# Changing an antibody Fv against a PPOX class F420-dependent enzyme

The target is a PPOX class F420-dependent enzyme from Dactylosporangium.

Target sequence (residues cited without a prefix): MSTLPPDLRTLIESGPLVHLSTINPDGSPQVTVIWVGLDGDDLVSGHMSRYRKLRNIERDPRVALSFTAPRTPDVFLNHYAVLQAHATIEPSEAGAWDLLDRLTKVYMSPDAGFPAPKGPGYIVRYRIGRVTGVGPWTTPPA

Starting Fv (heavy chain H: and light chain L:, each numbered sequentially): VH: QVQLQQPGSELVRPGASVKLSCKASGYTSTSYWTHWVKQRPGQGLEWIGNIRLDTGAKNYNEKFKRKATLTVDTSSNTAYMELSSLTSEDSAVYFCTVQSYQYWGQGTSVTVSS VL: DVVMTQTPLSLPVSLGDQASISCRSSQSVQLFEGINFLHWYLQKPGQSPKLLIYKASDRESGVPDRFSGSGSGTDFTLKISRVEAEDLGVYFCSQSNFKSSTFGGGTKLEIK

Modelled complex:
Amino acid sequence: MSTLPPDLRTLIESGPLVHLSTINPDGSPQVTVIWVGLDGDDLVSGHMSRYRKLRNIERDPRVALSFTAPRTPDVFLNHYAVLQAHATIEPSEAGAWDLLDRLTKVYMSPDAGFPAPKGPGYIVRYRIGRVTGVGPWTTPPA
Amino acid sequence: QVQLQQPGSELVRPGASVKLSCKASGYTSTSYWTHWVKQRPGQGLEWIGNIRLDTGAKNYNEKFKRKATLTVDTSSNTAYMELSSLTSEDSAVYFCTVQSYQYWGQGTSVTVSS
Amino acid sequence: DVVMTQTPLSLPVSLGDQASISCRSSQSVQLFEGINFLHWYLQKPGQSPKLLIYKASDRESGVPDRFSGSGSGTDFTLKISRVEAEDLGVYFCSQSNFKSSTFGGGTKLEIK
């Protein structure tokens, strides 16, 4: 049974740019822009190197993800989602590249491909907890 | 192990067409792009275009849009490039390559000769 | 369009020399997450190009560590610390985007 609201799933599948917040060693936030896909109710992202955001997640798995829906003429304010999540890192022989190549077809165009040779990388998996923002996916504050 | 098989050479007449093949093996997915690259003797590499094996989606370098036609046969994991209206300018080695140029075929030498 | 410029066009060496090949792009090759989508190939006579270095500095499996790549953005260098006979041939850099690629004009590494 899916725990993601259907409208949120649809938004994620449309390829919004996602702002990922991770926690630096000194407790300050790091924000980066990523592509995400779905694996069941989990969000996933692919990475070809062990970037600082991945080292941050390994130390402290608490993350936040934020992304907006496209502007619709009949909607006064854009809808957006804010997700609190726990992230895990999965090293892969080719899975991260395969994910990036699939996501290239979503984020760029169906006739595009990821422009690097296939190689090892990392999949980051985001187990979603609280969902907030403005839209049909909002969860009331506790 | 990914391997790309191309015929070694083709001898063709001016004004004719030739259809070059690139058969992939050792690949478990059909969602990859096959790229075609031209190399004239003693010269650099020119990208001709690409085609996605599973969908037939394709992109062409504008220089080759009237010269080359890319097709696929997904059941045999084979990409094709047809070169039309051949002239001496088309005499070259033609490579196929996949996985963002990680694996290359051995090339087909096309000679256009009267 | 991205233009890739390689220098030198010909690089005569003695075996055991250090060699250095430059590649410059007309635009940044960083398209995603700071990744430099710049790759290096060696083409030996009568053979197809072989991938040596990808993402500017990562060696392909089986490539000796005497090959190293460096640079970021628009300026890139391939270095060979001690040239061996098997290293002779033409070196190409390339920039790839999500749909197409452009190649440098090549650098011929040859014996003095």

All structures and binding effects here are predictions from computer models of the interface, not measurements.

## H:N59Y, H:Q99Y and L:K55W

In the starting design, H:Asn59 hydrogen-bonds to the Asp111 backbone and H:Gln99 rests against Lys118. L:Lys55 bonds to the Met48 backbone and touches Ala116. With aromatic rings at all three positions, predicted binding is greatly reduced. No reliable binding arrangement emerges, so no single change can be blamed. The starting design remains the current lead.

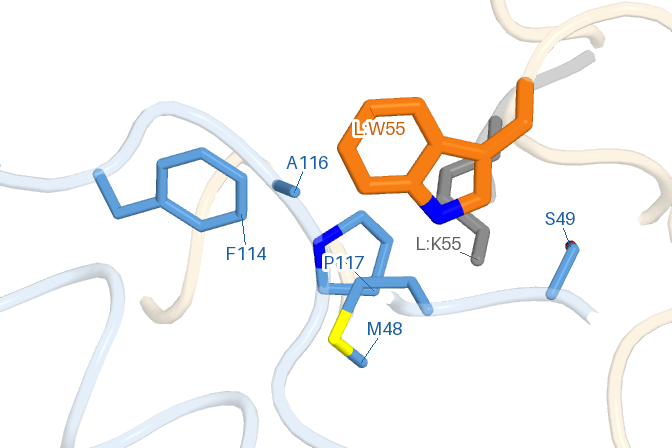
L:K55W near Met48, Ser49 and Ala116, with the old side chain gray, the new one orange and target residues blue. Only one of the repeated predictions is pictured each time, with dashes for its possible hydrogen bonds; only those that persist from model to model count as bonds in the text.

## H:N59F and L:F98L

H:Asn59 bonds to the Asp111 backbone, while L:Phe98 in CDR-L3 lies against Trp35, Thr104, Met108 and Pro115 and shares a backbone hydrogen bond with Gly113. The pair of changes is predicted to be very harmful. The Fv cannot be placed with confidence. Leucine may cover this largely nonpolar patch less well, and phenylalanine lacks asparagine's hydrogen-bonding amide.

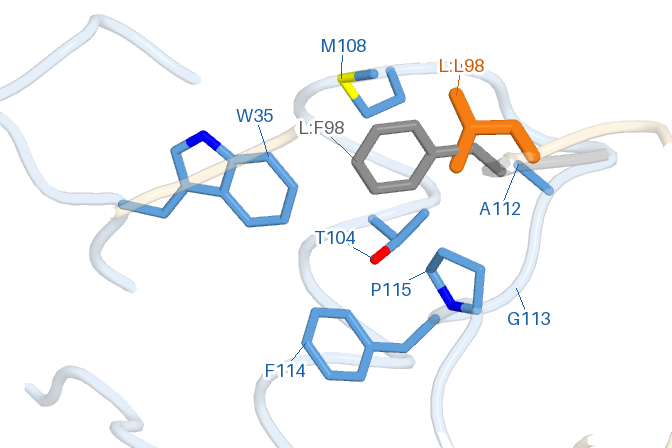
L:F98L among Trp35, Thr104, Met108 and Pro115.

## L:H39L and L:F98I

L:His39 hydrogen-bonds to the Pro115 backbone and touches Ala116 and Pro117; L:Phe98 covers the patch around Trp35 and Met108. Making both aliphatic sharply reduces predicted binding. The resulting complex is too uncertain to interpret, although leucine cannot supply histidine's side-chain hydrogen bond.

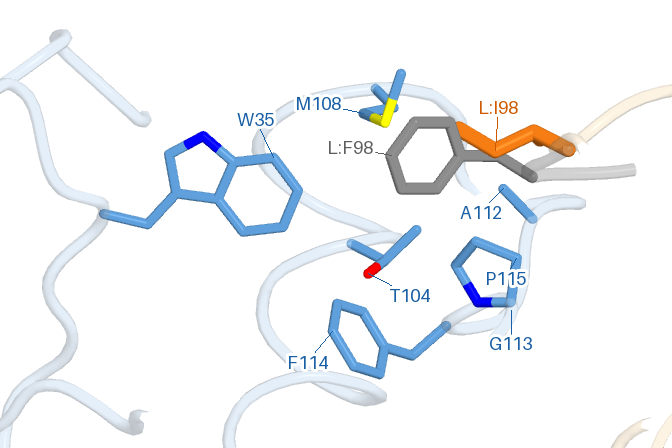
L:F98I beside Trp35, Met108 and Pro115.

## H:S31D, H:W33F and H:A57L

H:Trp33 in CDR-H1 lies against Asp111 and Ala112. H:Ser31 only grazes Lys105, and H:Ala57 in CDR-H2 scarcely reaches Asp111. Predicted binding is greatly improved, and this variant becomes the current lead.

H:Phe33 keeps the same partners with a smaller ring, and H:Leu57 extends onto Pro110 and Asp111. Covering the nonpolar proline ring is a plausible gain, though its share cannot be separated. H:Asp31 sits near the similarly charged Asp101, which would not ordinarily help.

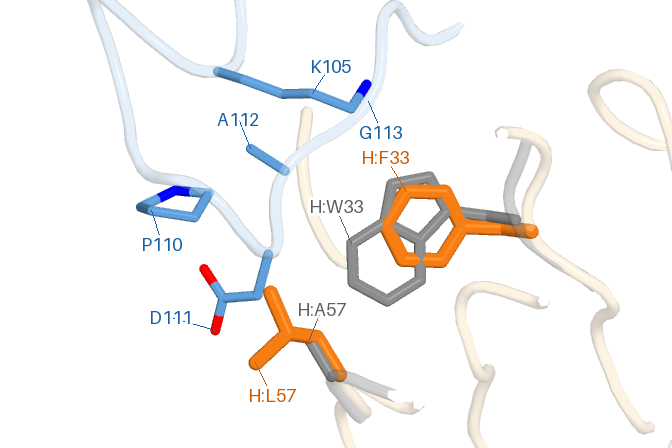
H:W33F and H:A57L beside Pro110, Asp111 and Ala112.

## L:N97E and L:F98H

L:Asn97 brushes Gly113 and Pro115, while L:Phe98 contacts Trp35, Thr104, Met108, Phe114 and Pro115. Changing these neighbours is predicted to be strongly harmful. The model yields no dependable complex; a new charge and a more polar ring may both suit this hydrophobic surface poorly.

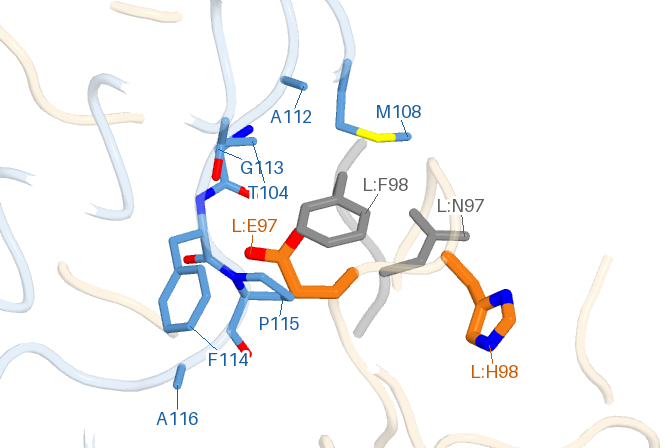
L:F98H and L:N97E, overlaid on the earlier design's pose, near Met108, Gly113 and Pro115.

## H:F33Y, L:F32V and L:Y54T

H:Phe33 touches Asp111 and Ala112, L:Phe32 in CDR-L1 sits against Trp35, Leu100 and Phe114, and the framework residue L:Tyr54 meets Pro117. Predicted binding falls far below that of the current lead. The new contacts are uncertain. Replacing two light-chain rings with short side chains probably sacrifices packing, but the added hydroxyl on H:Tyr33 could also matter.

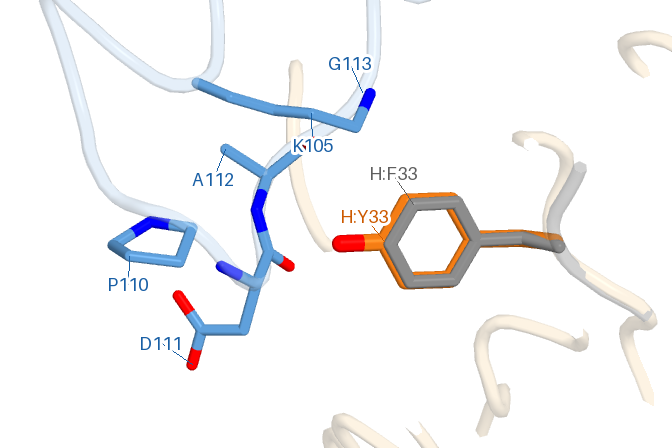
H:F33Y, overlaid on the earlier design's pose, near Asp111, Ala112 and Gly113.

## H:S100G and L:S96Q

H:Ser100 in CDR-H3 hydrogen-bonds to the backbones of Phe114 and Ala116 and lies against Ala116 and Pro117. L:Ser96 touches Pro115. Together the changes are predicted to be helpful, and both join the current lead.

H:Gly100 makes only glancing contact, while L:Gln96 still meets Pro115. Nearby, H:Gln99 leaves Lys118 for Trp97 and Gly113, H:Tyr32 gains a hydrogen bond to Lys118, and L:Lys55 loses Ala116. Glycine may let the loop settle differently, repaying the loss of serine's bonds, though glutamine could contribute too.

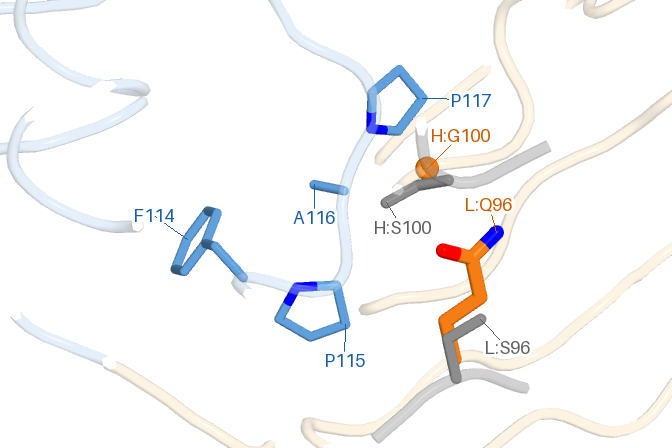
H:S100G and L:S96Q along Phe114, Pro115, Ala116 and Pro117.

## L:F32G and L:K99Y

L:Phe32 covers Trp35, Leu100 and Phe114. L:Lys99 forms a salt bridge with Asp111, hydrogen-bonds to Ser109 and touches Ala112. This variant has reduced predicted binding. L:Gly32 makes no lasting contact, and L:Tyr99 keeps lysine's partners but not its salt bridge. Either the lost hydrophobic packing or the lost charge pair could explain the decline.

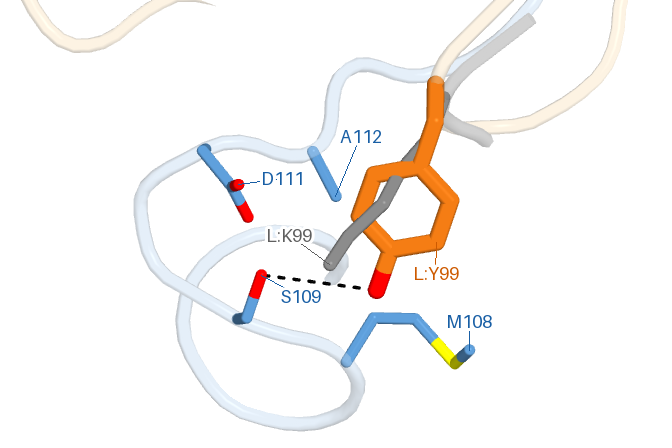
L:K99Y beside Ser109, Asp111 and Ala112.

## H:D31S, H:G100K and L:F32Y

H:Asp31 rests against Lys105 near Asp101, H:Gly100 skims Ala116 and Pro117, and L:Phe32 meets Trp35, Leu100 and Phe114. The combination is predicted to be harmful.

H:Ser31 hardly reaches Lys105, and L:Tyr32 gains a bond to the Trp35 backbone but loses Phe114. H:Lys100 lies along Phe114 to Ala116, while H:Gln99 loses Trp97 and Gly113. The new contacts may be displacing more useful ones.

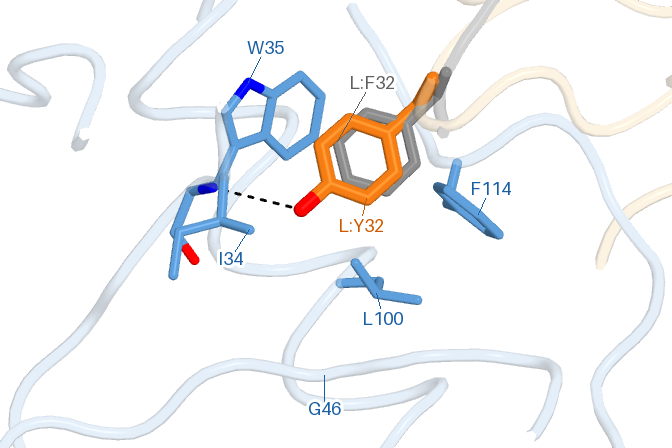
L:F32Y among Trp35, Leu100 and Phe114.

## H:G100R and L:N97G

Both original residues touch the target lightly, H:Gly100 at Ala116 and Pro117 and L:Asn97 at Gly113 and Pro115. Predicted binding drops steeply, and no trustworthy arrangement is found. As with lysine, a long, positive side chain at H:100 may disturb CDR-H3, although glycine could also loosen CDR-L3.

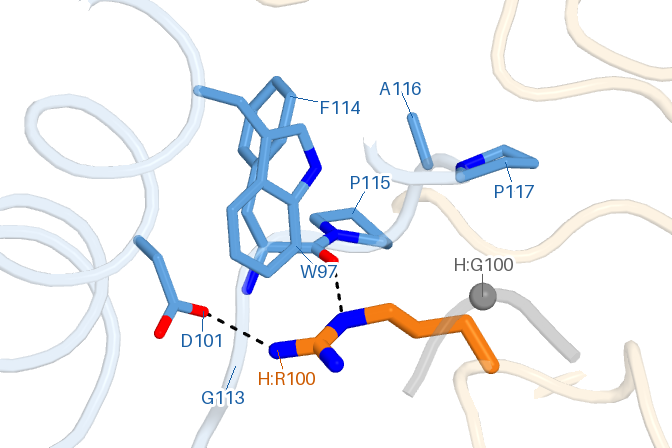
H:G100R near Trp97, Asp101 and the stretch from Gly113 to Pro117.

## H:L53H and L:F98Y

H:Leu53 in CDR-H2 has no consistent target partner, whereas L:Phe98 meets Trp35, Thr104, Met108 and Pro115. Predicted binding is improved, so the current lead takes both changes.

L:Tyr98 preserves that packing and the backbone bond to Gly113, and H:His53 likewise has no regular partner. Hydrogen bonds from H:Tyr32 to Lys118 and L:Lys99 to Ser109 disappear. The contacts do not explain the gain.

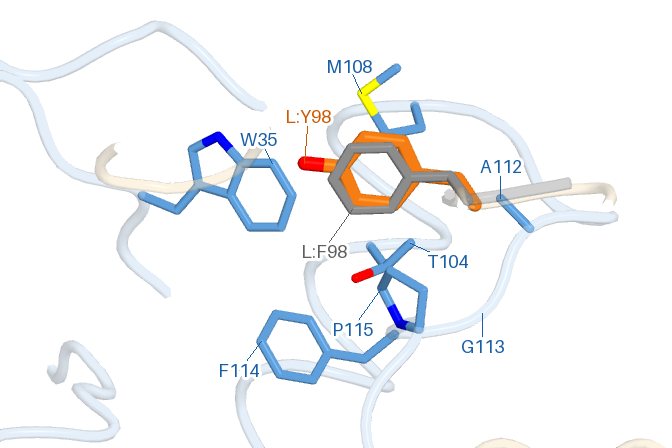
L:F98Y among Trp35, Thr104, Met108 and Pro115.

## H:L57N and L:N97M

H:Leu57 lies over Pro110 and Asp111, and L:Asn97 brushes Gly113 and Pro115. The model predicts these changes to be very harmful.

H:Asn57 trades that packing for a hydrogen bond to Asp111, and L:Met97 only grazes Pro115. H:Gln99 also shifts to Lys118, giving up Gly113, Phe114 and a hydrogen bond to the Phe114 backbone. The new polar bonds seem poor compensation.

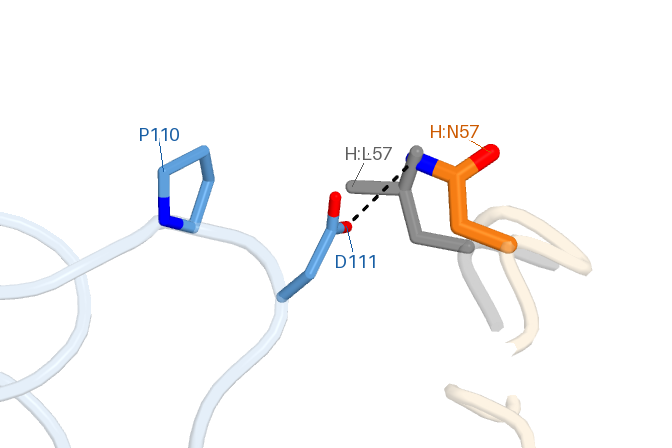
H:L57N beside Pro110 and Asp111.

## L:E33D and L:Q96R

L:Glu33 hydrogen-bonds to His47, touches Tyr51 and forms a salt bridge with Lys53; L:Gln96 meets Pro115. The result is a large reduction in predicted binding.

The shorter L:Asp33 keeps both polar interactions but loses Tyr51. L:Arg96 still touches Pro115, yet H:Gln99 again loses Gly113 and Phe114, suggesting that part of the cost is indirect.

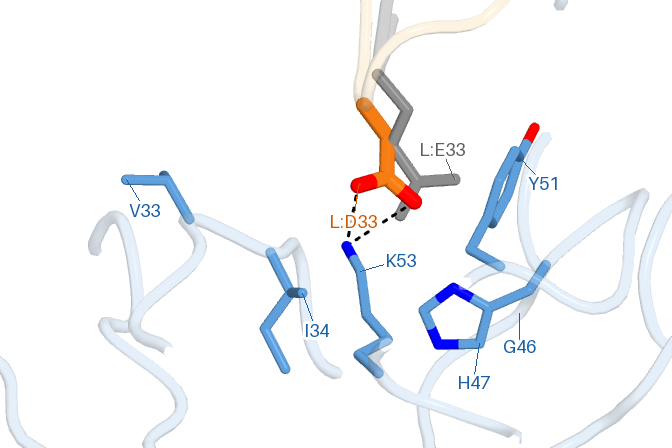
L:E33D near His47, Tyr51 and Lys53.

## H:D31A, H:R52N and H:L57G

H:Asp31 and H:Arg52 both contact Lys105, H:Arg52 bonds to the Pro110 backbone, and H:Leu57 covers Pro110 and Asp111. Shortening all three is predicted to be harmful. H:Ala31 and H:Asn52 retain only faint contacts and H:Gly57 has none that persist, so the heavy chain probably loses its reach across this region.

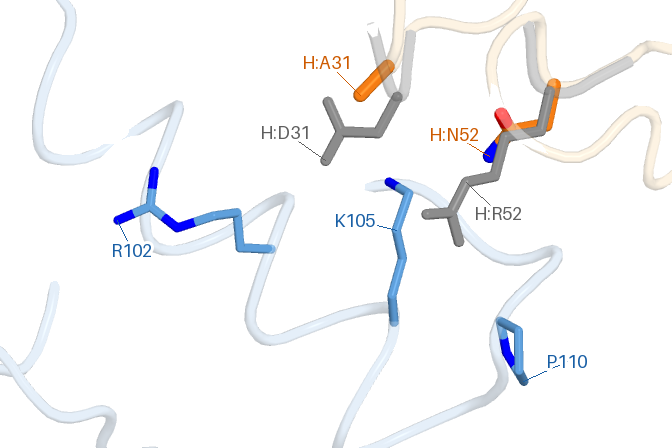
H:R52N and H:D31A near Arg102, Lys105 and Pro110.

## H:Q99R, L:Q96A and L:Y98F

H:Gln99 contacts Trp97, Gly113 and Phe114 and bonds to the Phe114 backbone. L:Gln96 touches Pro115, and L:Tyr98 covers the Trp35 patch. Predicted binding is reduced.

L:Ala96 and L:Phe98 keep their predecessors' partners, but H:Arg99 abandons glutamine's and lies against Lys118. Lost contacts and repulsion between positive charges are likely contributors, though the changes are not tested separately.

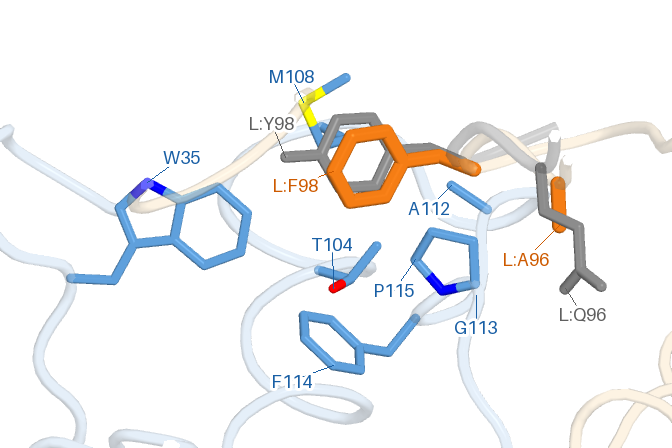
L:Y98F and L:Q96A near Trp35, Met108, Phe114 and Pro115.

## L:F37W and L:H39V

L:Phe37 lies along Phe114, Pro115 and Ala116, and L:His39 bonds to the Pro115 backbone. This pair is predicted to be severely harmful, leaving the Fv's placement unresolved. Tryptophan may crowd the target loop, while valine cannot replace histidine's hydrogen bond.

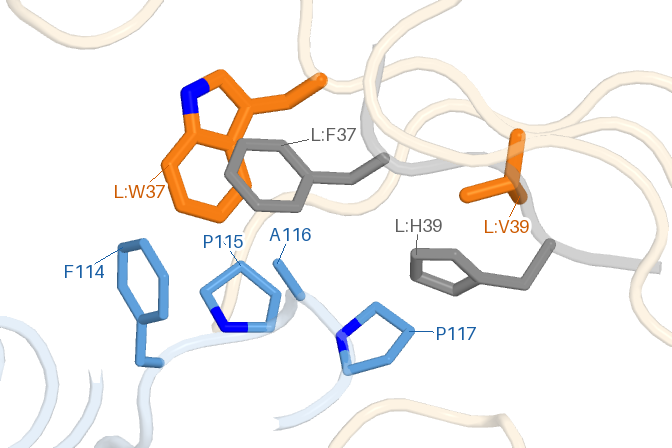
L:F37W and L:H39V along Phe114 to Pro117.

## L:K55I and L:Q96F

L:Lys55 in CDR-L2 touches Met48 and bonds to its backbone, while L:Gln96 meets Pro115. Predicted binding is much reduced.

L:Ile55 loses the bond and only skims the surface. L:Phe96 reaches both Pro115 and Ala116, but H:Gln99 moves from Gly113 and Phe114 to Lys118. The added packing apparently fails to offset these losses.

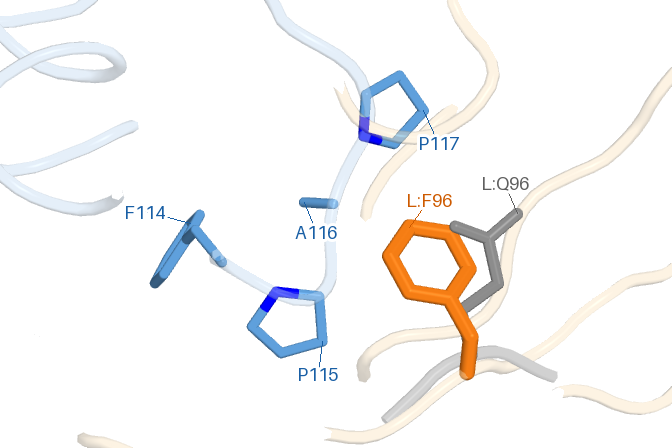
L:Q96F beside Pro115 and Ala116.

## The resulting design

The best design carries H:S31D, H:W33F, H:L53H, H:A57L, H:S100G, L:S96Q and L:F98Y. Its interface is modelled with confidence, and its predicted binding is greatly improved over the start.

Sequence: VH: QVQLQQPGSELVRPGASVKLSCKASGYTSTDYFTHWVKQRPGQGLEWIGNIRHDTGLKNYNEKFKRKATLTVDTSSNTAYMELSSLTSEDSAVYFCTVQGYQYWGQGTSVTVSS VL: DVVMTQTPLSLPVSLGDQASISCRSSQSVQLFEGINFLHWYLQKPGQSPKLLIYKASDRESGVPDRFSGSGSGTDFTLKISRVEAEDLGVYFCSQQNYKSSTFGGGTKLEIK

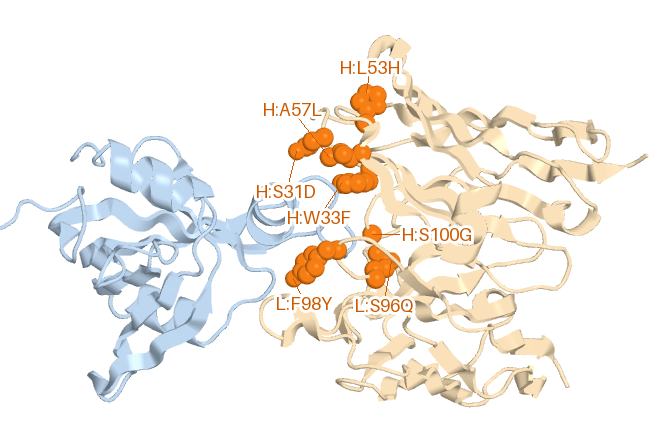
The whole final complex, with the target pale blue, the binder pale orange and side chains that differ from the start as orange spheres.

## What this target wants from a binder

The predictions favor a binder that follows the target loop from Pro110 to Lys118 and covers the adjoining hydrophobic surface around Trp35. Because every variant combines changes, preferences at single positions are inferences.

On the light chain, they favor phenylalanine at L:32 and L:37, tyrosine at L:54, and tyrosine or phenylalanine at L:98. Polar residues complement these rings: L:His39 and L:Lys55 bond to the target backbone, while L:Glu33 and L:Lys99 pair with Lys53 and Asp111. At L:96, glutamine appears in the best variants.

On the heavy chain, they favor H:Phe33 and H:Leu57 for packing across Pro110 to Gly113, with H:Arg52 and H:Asn59 supplying hydrogen bonds to the backbone. H:Gly100 appears to suit an arrangement in which H:Gln99 lies against Trp97, Gly113 and Phe114.

The predictions argue against shrinking the light-chain aromatics, replacing the polar residues at H:59, L:39 and L:55 with hydrophobic ones, shortening H:Leu57, or placing long, positive side chains at H:99, H:100 or L:96. A new contact is best judged alongside what its neighbours lose, since every variant that draws H:Gln99 away from Gly113 has weaker predicted binding.